Interface Substitutions in a Minibinder against an HTH Domain Protein from Nitrospirota

The surface considered here lies on a DNA-binding helix-turn-helix (HTH) domain-containing protein from Nitrospirota. The sequence may represent only one domain of the full protein. The surface has a nonpolar strip of target residues L8, A11, L12, F15 and F19, a polar stretch around S22, T23, T26 and Q27, and a loop edge formed by L36, D37, L38 and G39. K7, E16 and D18 add charge.

Target sequence: MEKEKSKLMNALEAFEKDFIISTMQTQGWSRKKTALDLGIPISTLKYKMKKLGIYESVPKRRTVKPKVL

The binder was a minibinder of 94 residues, which met this surface with its helices 1 and 3.

Starting binder sequence: SEEEEEKVQKEIARITRELYKKGLEILKGVELGASPEEIEEAFERLIEEIEEDDVESERARKAKREKIRAAKRGFRRFVKVLREEEEEEEEEEQ

The two are predicted to dock like this:
């Protein structure tokens, strides 16, 4: 049944999600540094974070800081 | 110093990458028919390998323990689901 694969796939995604979040926390939520730690391209990390819903769980502490040019 | 910070970050990255990539590879083994027992054994070997990989800094040691703990938590969840599916299939056949 396809729901059985969905449960197992959800567990696989939870492993990946937890690992990415833990690494992001260690790297001050820098996507570039996190991708380097995980050994994947930054575009791949961005895709995985969107697919896994990581942005939706993040507190407002992650708002973009003002930039001085 | 920046040299010490770079060394710490490289140690953490090495541990992180190995756990992440090899951990995912083990779990994806279910697509090739790996049993819960085979997956558990492979994960235990991965953890032993990581524990033997000595890191010099206390910060890297702490990060290593935290990443091992996180990996174990996710792995146990996955195996629990896999075993539940195996038990459901056996009950339906009987």
């Amino acid at each position: 049944m396809e729901k059985e694969k969905s449960k197992l796939m959800n567990a696989l995604e939870a492993f990946e999600k937890d690992f990415i979040i833990s690494t992001m926390q260690t790297q001050g939520w820098s996507r570039k540094k996190t991708a380097l730690d995980l050994g994947i391209p930054i575009s791949t990390l961005k895709y995985k974070m969107k697919k896994l819903g990581i942005y939706e769980s993040v507190p407002k502490r992650r708002t973009v800081k003002p930039k001085v040019l | 110093s920046e040299e010490e910070e770079e060394k710490v970050q490289k140690e953490i990255a090495r541990i992180t990458r190995e756990l992440y990539k090899k951990g995912l590879e083990i779990l994806k083994g279910v697509e090739l028919g790996a049993s819960p027992e085979e997956i558990e054994e492979a994960f235990e070997r991965l953890i032993e390998e990581i524990e033997e990989d000595d890191v010099e800094s206390e910060r890297a040691r702490k990060a290593k323990r935290e990443k091992i703990r996180a990996a174990k938590r996710g792995f146990r969840r996955f195996v629990k689901v896999l075993r539940e599916e195996e038990e459901e299939e056996e009950e339906e056949e009987q």

In the starting model, binder L24, L27 and V30 of helix 1 and F78, V81 and L82 of helix 3 covered the nonpolar strip. Binder Y20 packed on target E16, F19 and L38 and hydrogen-bonded to E16. Binder R17 and K21 held the loop edge, while Q9 and K67 made hydrogen bonds to Q27 and T23. The structures and the outcomes below were all computed by structure prediction, and none was measured in an assay. Each design was compared with the best one so far, called the reference, which at first was the starting binder.

1. The first design carried I12R and Y20I, both in helix 1. The predicted verdict on the pair was greatly reduced binding, and the reference was kept. In the reference, I12 only grazed target D37, whereas Y20 packed on E16, F19 and L38 and hydrogen-bonded to E16. The model could not place the altered binder reliably, so no new contacts can be read from it. Isoleucine has neither the ring nor the hydroxyl of tyrosine, which may have contributed, but the two substitutions were not separated.

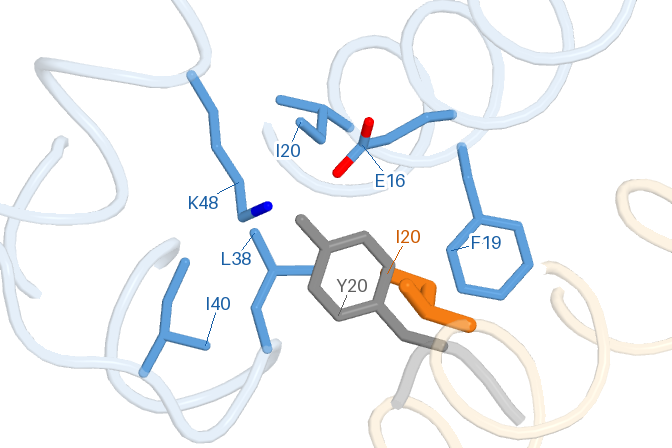
Close-up of Y20I, with the old side chain in gray, the new one in orange and target residues E16, F19, I20, L38, I40 and K48 in blue. In every panel, a dashed line is a polar contact in that particular model; the text follows the consensus of the predictions, so the two can differ.

2. The second design combined K21R in helix 1 with A71N in helix 3. Introducing them was predicted to lower binding, and the reference stayed in place. K21 had packed on target G39 and hydrogen-bonded to its backbone; R21 made only slight contact with L38 and G39. At position 71, packing moved from target F19 to F15. Arginine keeps the positive charge of lysine, so the difference at position 21 probably lay in size and shape rather than charge.

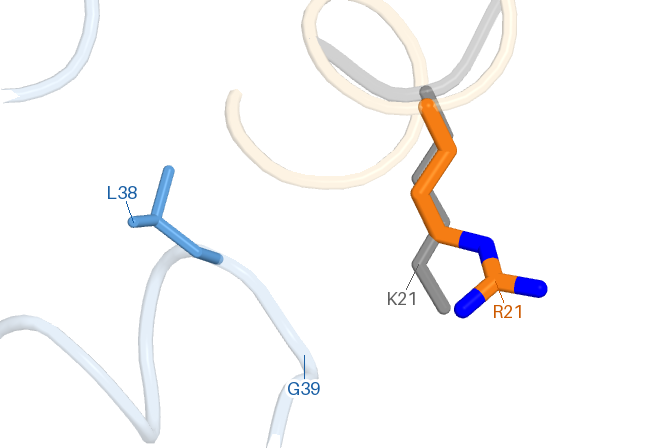
Close-up of K21R with target residues L38 and G39.

3. The third design paired T16I in helix 1 with F78L in helix 3. Bearing both, the binder was predicted to bind the target less strongly, and it was not carried forward. I16 packed on target F19, T23 and D37, where T16 had made only light contact. L78, however, kept L12 alone of the three residues, L8, A11 and L12, that F78 had covered. Elsewhere, Q9 lost its hydrogen bond to Q27 and K21 its bond to the G39 backbone, while binder E84 gained a salt bridge with K7. The smaller side chain at position 78 is a plausible cause, though not an isolated one.

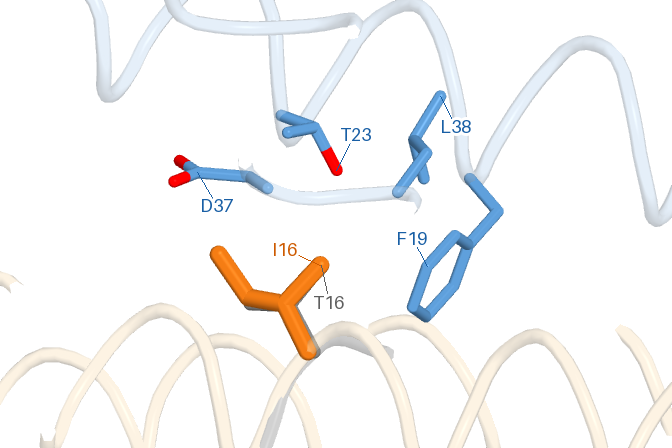
Close-up of T16I with target residues F19, T23, D37 and L38.

4. The fourth design introduced E18R and E31F in helix 1 and A34K in the loop that follows. With these in place, the binder was expected to bind the target more tightly, and it became the new reference. None of the three original residues had a steady target contact. R18 and K34 still had none, but F31 packed on target L8 and M9. Binder E88 also gained a salt bridge with K7, while V30 lost its packing on L8. Replacing a charged side chain with an aromatic one beside nonpolar residues probably helped, although the three changes were tested only together.

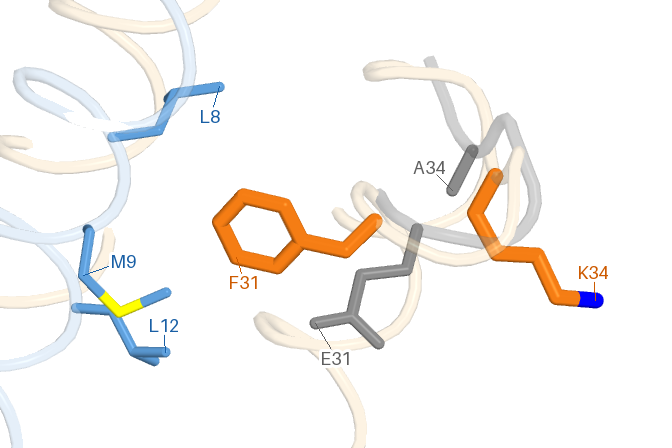
Close-up of E31F and A34K with target residues L8, M9 and L12.

5. The fifth design changed two positions in helix 3, K67L and A71Q. On this prediction, the pair made binding stronger, and the design was adopted as the reference. K67 had packed on target F19 and hydrogen-bonded to T23. L67 gave up that bond but packed on F19, S22 and T26. Q71 packed on F15 and F19, which A71 had only brushed. The gain may reflect the broader packing of both side chains; their separate shares are unknown.

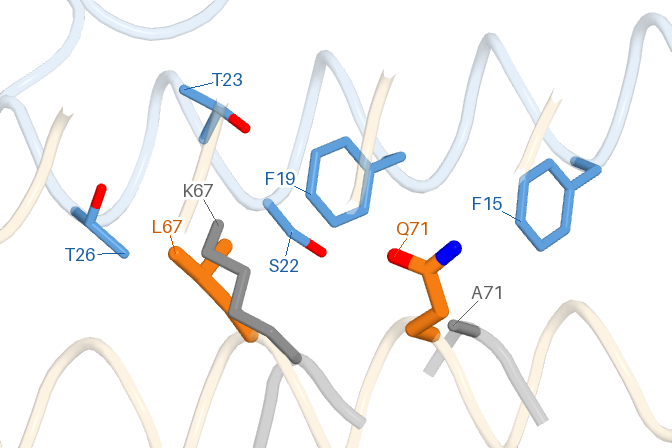
Close-up of K67L and A71Q with target residues F15, F19, S22, T23 and T26.

6. The sixth design carried R73L and F78K, both in helix 3. Summed up in a word, the predicted result was worse, and by a wide margin, so the reference was retained. R73 had made only marginal contact with target S22, and L73 made no steady contact. K78 formed a salt bridge with D18 and packed on A14 and F15, but it abandoned L8, A11 and L12. The new charge pair apparently did not repay the loss of an aromatic side chain from the nonpolar strip.

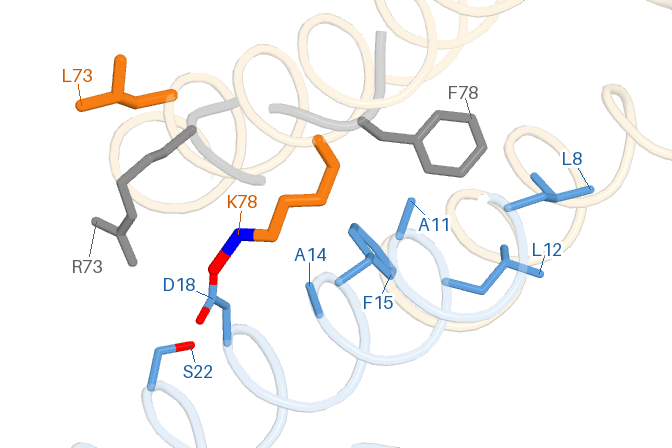
Close-up of F78K and R73L with target residues L8, A11, L12, A14, F15, D18 and S22.

7. The seventh design placed L27E and V30L in helix 1. The verdict on the two was a large predicted reduction in binding, and the reference did not change. E27 still packed on target L12 and F15, as L27 had, and L30 packed on L8, which V30 had merely touched. Nearby, L24 lost its packing on F15 and E16, and K28 its packing on L12. Contact alone therefore does not explain the result; a negative charge held against nonpolar L12 and F15 is the likelier problem.

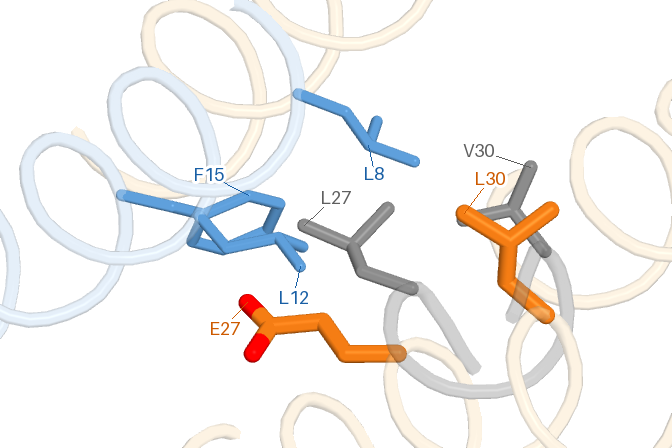
Close-up of L27E and V30L with target residues L8, L12 and F15.

8. The eighth design combined R17Y and Y20W in helix 1. Introducing them was predicted to leave binding essentially intact, and the reference was kept. Y17 lost the side-chain hydrogen bond to the L36 backbone but retained packing on target L38 and G39 and a backbone-to-backbone hydrogen bond with D37. W20 lost the bond to E16, yet packed on E16, F19, I20, L38 and K48. K21 lost its contacts with G39. The wider packing of the large aromatic ring may have offset the lost hydrogen bonds.

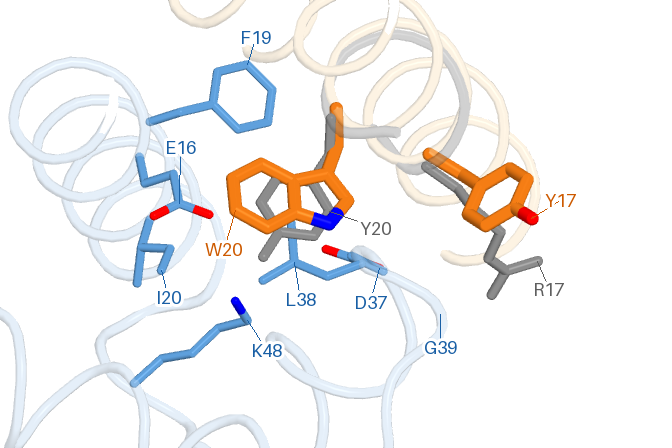
Close-up of Y20W and R17Y with target residues E16, F19, I20, D37, L38, G39 and K48.

9. The ninth design carried F31M in helix 1 with F78W and E85A in helix 3. Bearing all three, the binder was predicted to bind the target far less strongly, and it was set aside. M31 made only light contact with L8, M9 and L12, where F31 had packed on L8 and M9. W78 kept A11 but lost L8 and L12, and A85 no longer packed on L8. Since W78 is aromatic too, its larger size may have suited the site poorly, but the three losses cannot be ranked.

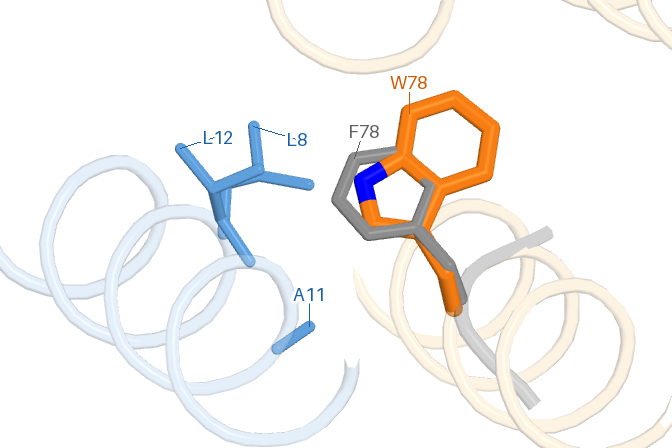
Close-up of F78W with target residues L8, A11 and L12.

10. The tenth design joined Y20G and V30I in helix 1 to Q71R in helix 3. Following these substitutions, the binder was expected to bind the target much less tightly, and the reference stood. Y20 had packed on target E16, F19 and L38 with a hydrogen bond to E16, V30 had touched L8 lightly, and Q71 had packed on F15 and F19. The altered binder could not be positioned with confidence, so its contacts are unknown. Glycine has no side chain to replace those of Y20, a likely but unisolated contribution.

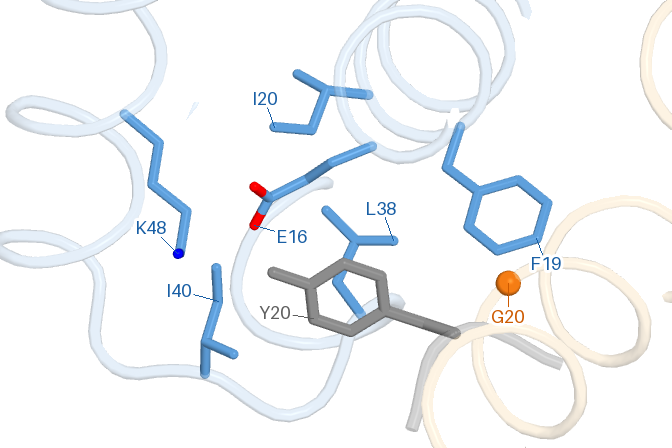
Close-up of Y20G with target residues E16, F19, I20, L38, I40 and K48.

11. The eleventh design held R17Q in helix 1 with V81A and E85P in helix 3. On this prediction, the combination made binding weaker, and it was not retained. Q17 lost the side-chain bond to the L36 backbone but kept its other contacts with D37, L38 and G39. A81 only skimmed K7, L8 and A11, whereas V81 had packed on K7 and A11. P85 lost the packing on L8. The reduced bulk at position 81 may have mattered, but no single change can be blamed.

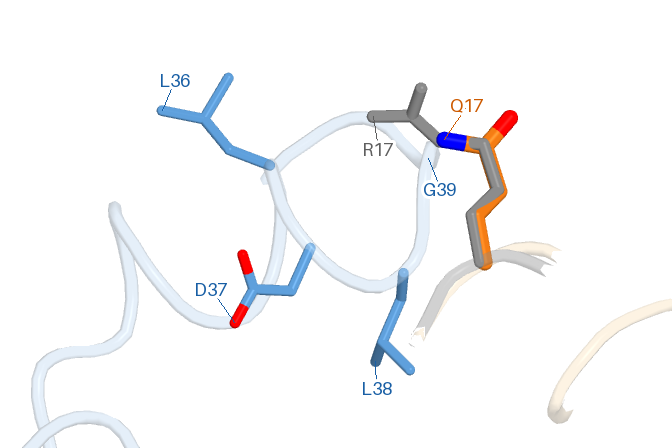
Close-up of R17Q with target residues L36, D37, L38 and G39.

12. The twelfth design carried R17E and Y20M in helix 1 and F75Y in helix 3. In a word, the prediction was worse, and strongly so; the reference remained. M20 packed on target E16, F19, I20 and L38 but lost the hydrogen bond to E16. E17 lost the bond to the L36 backbone while keeping its contacts with D37, L38 and G39. Y75, like F75, barely met F15, and K21 lost its contacts with G39. A negative side chain at position 17, close to acidic D37, may have been unfavorable.

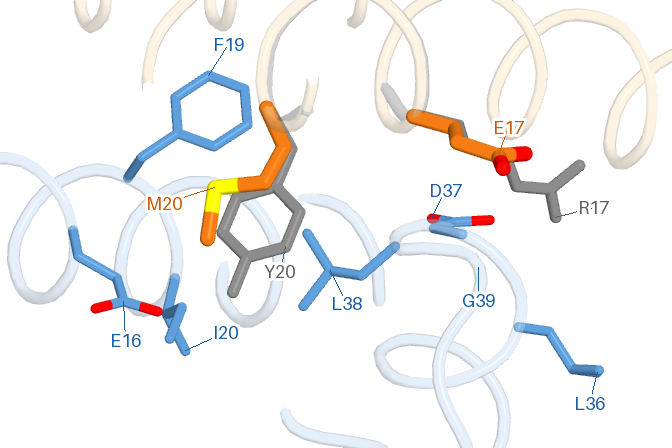
Close-up of Y20M and R17E with target residues E16, F19, I20, L36, D37, L38 and G39.

13. The thirteenth design changed T16A in helix 1 and E66H in helix 3. The predicted verdict on the pair was improved binding, and the design became the reference. A16 kept packing on target D37 but gave up F19 and T23. H66 packed on S22 and T26 and hydrogen-bonded to Q25, where E66 had only touched T26. L67 also gained packing on T23, and R73 a salt bridge with D18. The new polar and packing contacts of histidine plausibly outweighed those lost at position 16, though the two were not tested apart.

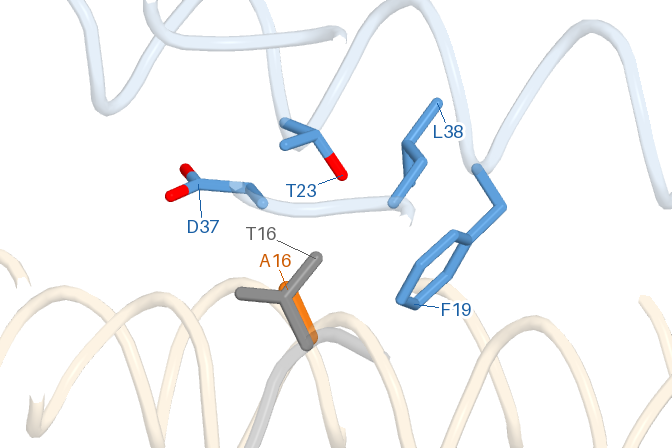
Close-up of T16A with target residues F19, T23, D37 and L38.

14. The fourteenth design combined Q9R in helix 1 with L67I in helix 3. Introducing them was predicted to lower binding to the target sharply, and the reference was unchanged. R9 lost the hydrogen bond to Q27 and made only faint contact with L36 and D37. I67 still packed on F19 and S22 but no longer on T23 or T26. K21 lost its bond to the G39 backbone. Isoleucine is as nonpolar as leucine, so any fault at position 67 probably lay in its shape.

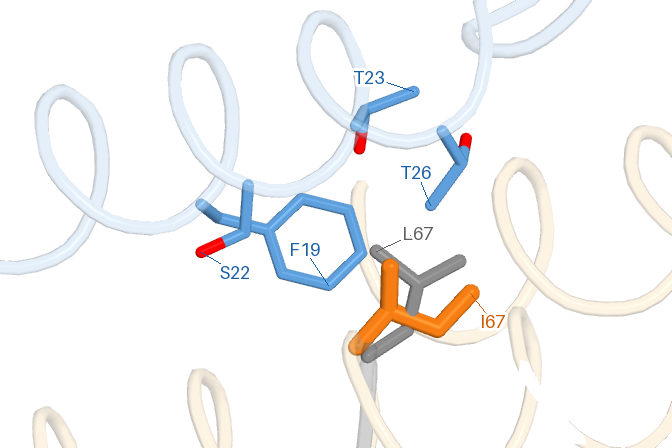
Close-up of L67I with target residues F19, S22, T23 and T26.

15. The fifteenth design carried L19E in helix 1, F43D in helix 2 and L82A in helix 3. Bearing these, the binder was predicted to bind the target with nearly unchanged strength, and the reference was kept. E19 still packed on target F19, position 43 had no steady contact before or after, and A82 only touched L8, on which L82 had packed. L67 lost T26, and Q71 lost F15 and F19, while F75 gained F15. These contacts do not fully explain why so little changed.

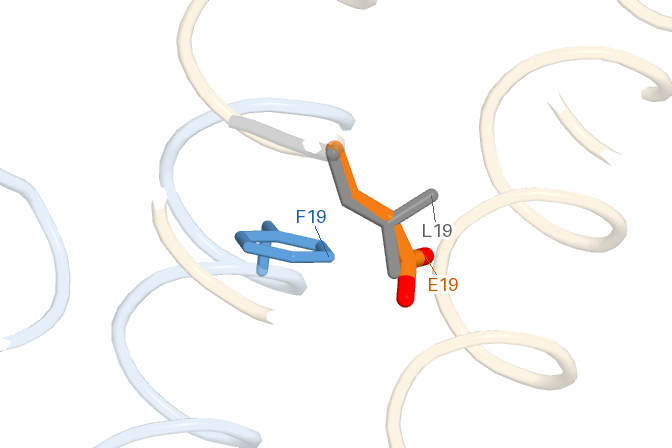
Close-up of L19E with target residue F19.

16. The sixteenth design paired I12N in helix 1 with R77V and E85Q in helix 3. Following them, the binder was expected to bind the target about as tightly as the reference, which was retained. N12 touched Q27 and D37 lightly, much as I12 had, and V77 lost only marginal contacts with A14 and D18. Q85 packed on L8 just as E85 had, which suggests that the negative charge there was not essential. Q9 lost its bond to Q27, and A13 its packing on D37, without a clear predicted penalty.

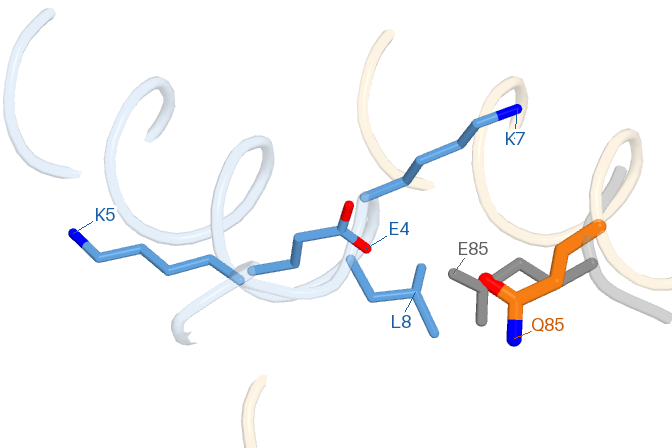
Close-up of E85Q with target residues E4, K5, K7 and L8.

17. The seventeenth design introduced L27V in helix 1 and F43S in helix 2. On this prediction, binding was not appreciably different, and the reference stayed. V27 packed on target F15 but lost L12, while position 43 again had no steady contact. H66 gained a hydrogen bond to the S22 backbone, whereas R73 lost its salt bridge with D18 and F78 its packing on L8. Valine is smaller than leucine but still nonpolar, which may be why the site tolerated it.

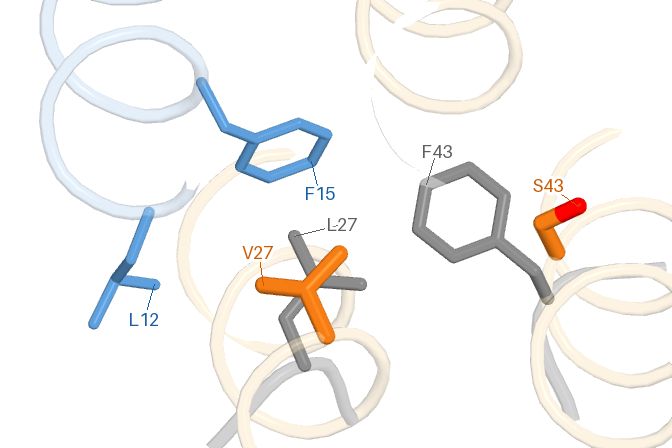
Close-up of L27V and F43S with target residues L12 and F15.

18. The eighteenth design placed L67H and F78L in helix 3. The word for this pair was again worse, by a large predicted margin, and it was not carried forward. H67 gained a hydrogen bond to target S22 and kept packing on F19, S22 and T23, but lost T26. L78 kept A11 and L12 and lost L8. K21 also lost its contacts with G39, and L24 its packing on F15. The polar ring at position 67 may have been a poor exchange for a nonpolar side chain, though F78L could account for part of the loss.

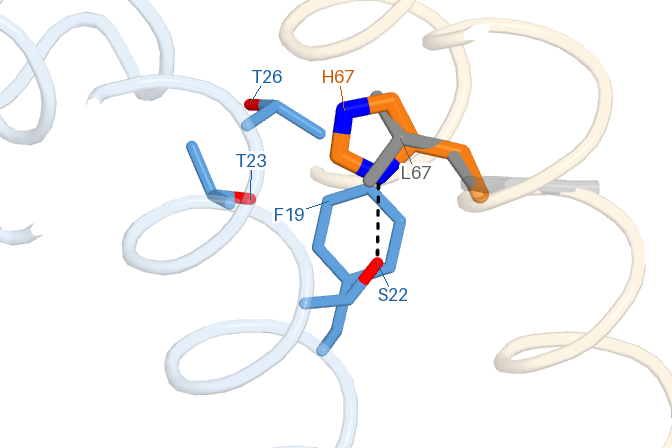
Close-up of L67H with target residues F19, S22, T23 and T26.

19. The nineteenth design carried I12A in helix 1 with L67Y and E85D in helix 3. The predicted verdict was reduced binding, and the reference was kept. Y67 gained a hydrogen bond to target T26 and packed on F19, T23 and T26, but lost S22. A12 touched only D37. D85 left L8 and came to lie against E4, where two negative charges would be expected to repel. H66 lost its bond to Q25 and its packing on T26, so the damage was not confined to the altered positions.

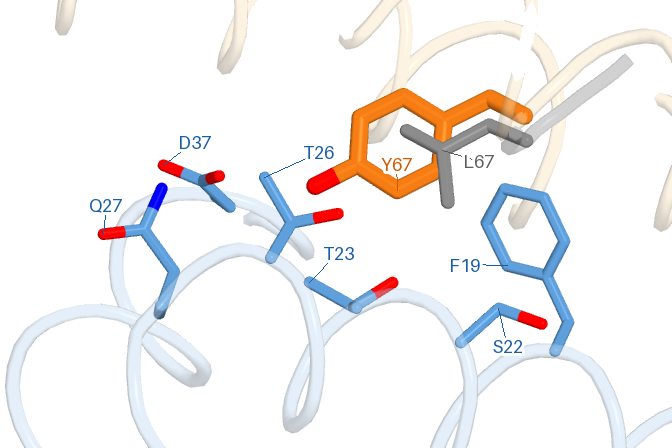
Close-up of L67Y with target residues F19, S22, T23, T26, Q27 and D37.

The best design overall was therefore the one that added T16A and E66H to E18R, E31F, A34K, K67L and A71Q. It was predicted to bind far more strongly than the starting binder, with a confidently modelled interface.

Final binder sequence: SEEEEEKVQKEIARIARRLYKKGLEILKGVFLGKSPEEIEEAFERLIEEIEEDDVESERARKAKRHLIRAQKRGFRRFVKVLREEEEEEEEEEQ

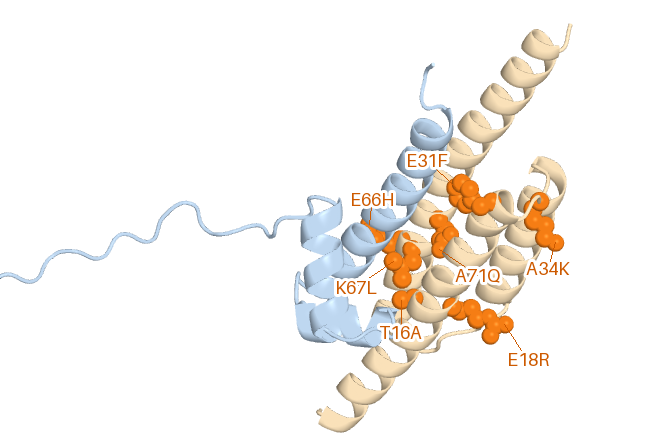
The whole final complex, with the target in pale blue, the binder in pale orange and the side chains that differ from the start as orange spheres.

Taken together, the predictions favor a binder that keeps nonpolar side chains against target L8, A11, L12, F15 and F19. Phenylalanine at binder position 78 was the preferred anchor: leucine, lysine and tryptophan all appeared in weaker designs, although always with other changes. Position 27 should stay nonpolar, since valine was tolerated and glutamate appeared in a much weaker design. Phenylalanine at 31 suits L8 and M9.

Position 20 favors a large aromatic side chain. Tryptophan was tolerated there, whereas isoleucine, glycine and methionine each accompanied a large predicted loss. Leucine at 67 is favored over isoleucine, histidine and tyrosine, even where the latter two gained a hydrogen bond. Beside it, histidine at 66 and glutamine at 71 suit the mixed polar and nonpolar surface, with a small alanine at 16.

At the loop edge, lysine at 21 and arginine at 17 remain the safer choices, though tyrosine at 17 was tolerated alongside Y20W. Acidic side chains near D37 or E4 are best avoided, as is a charge placed against L12 and F15. Positions 12, 19, 43 and 82 appear more permissive, but this rests on grouped substitutions and remains provisional.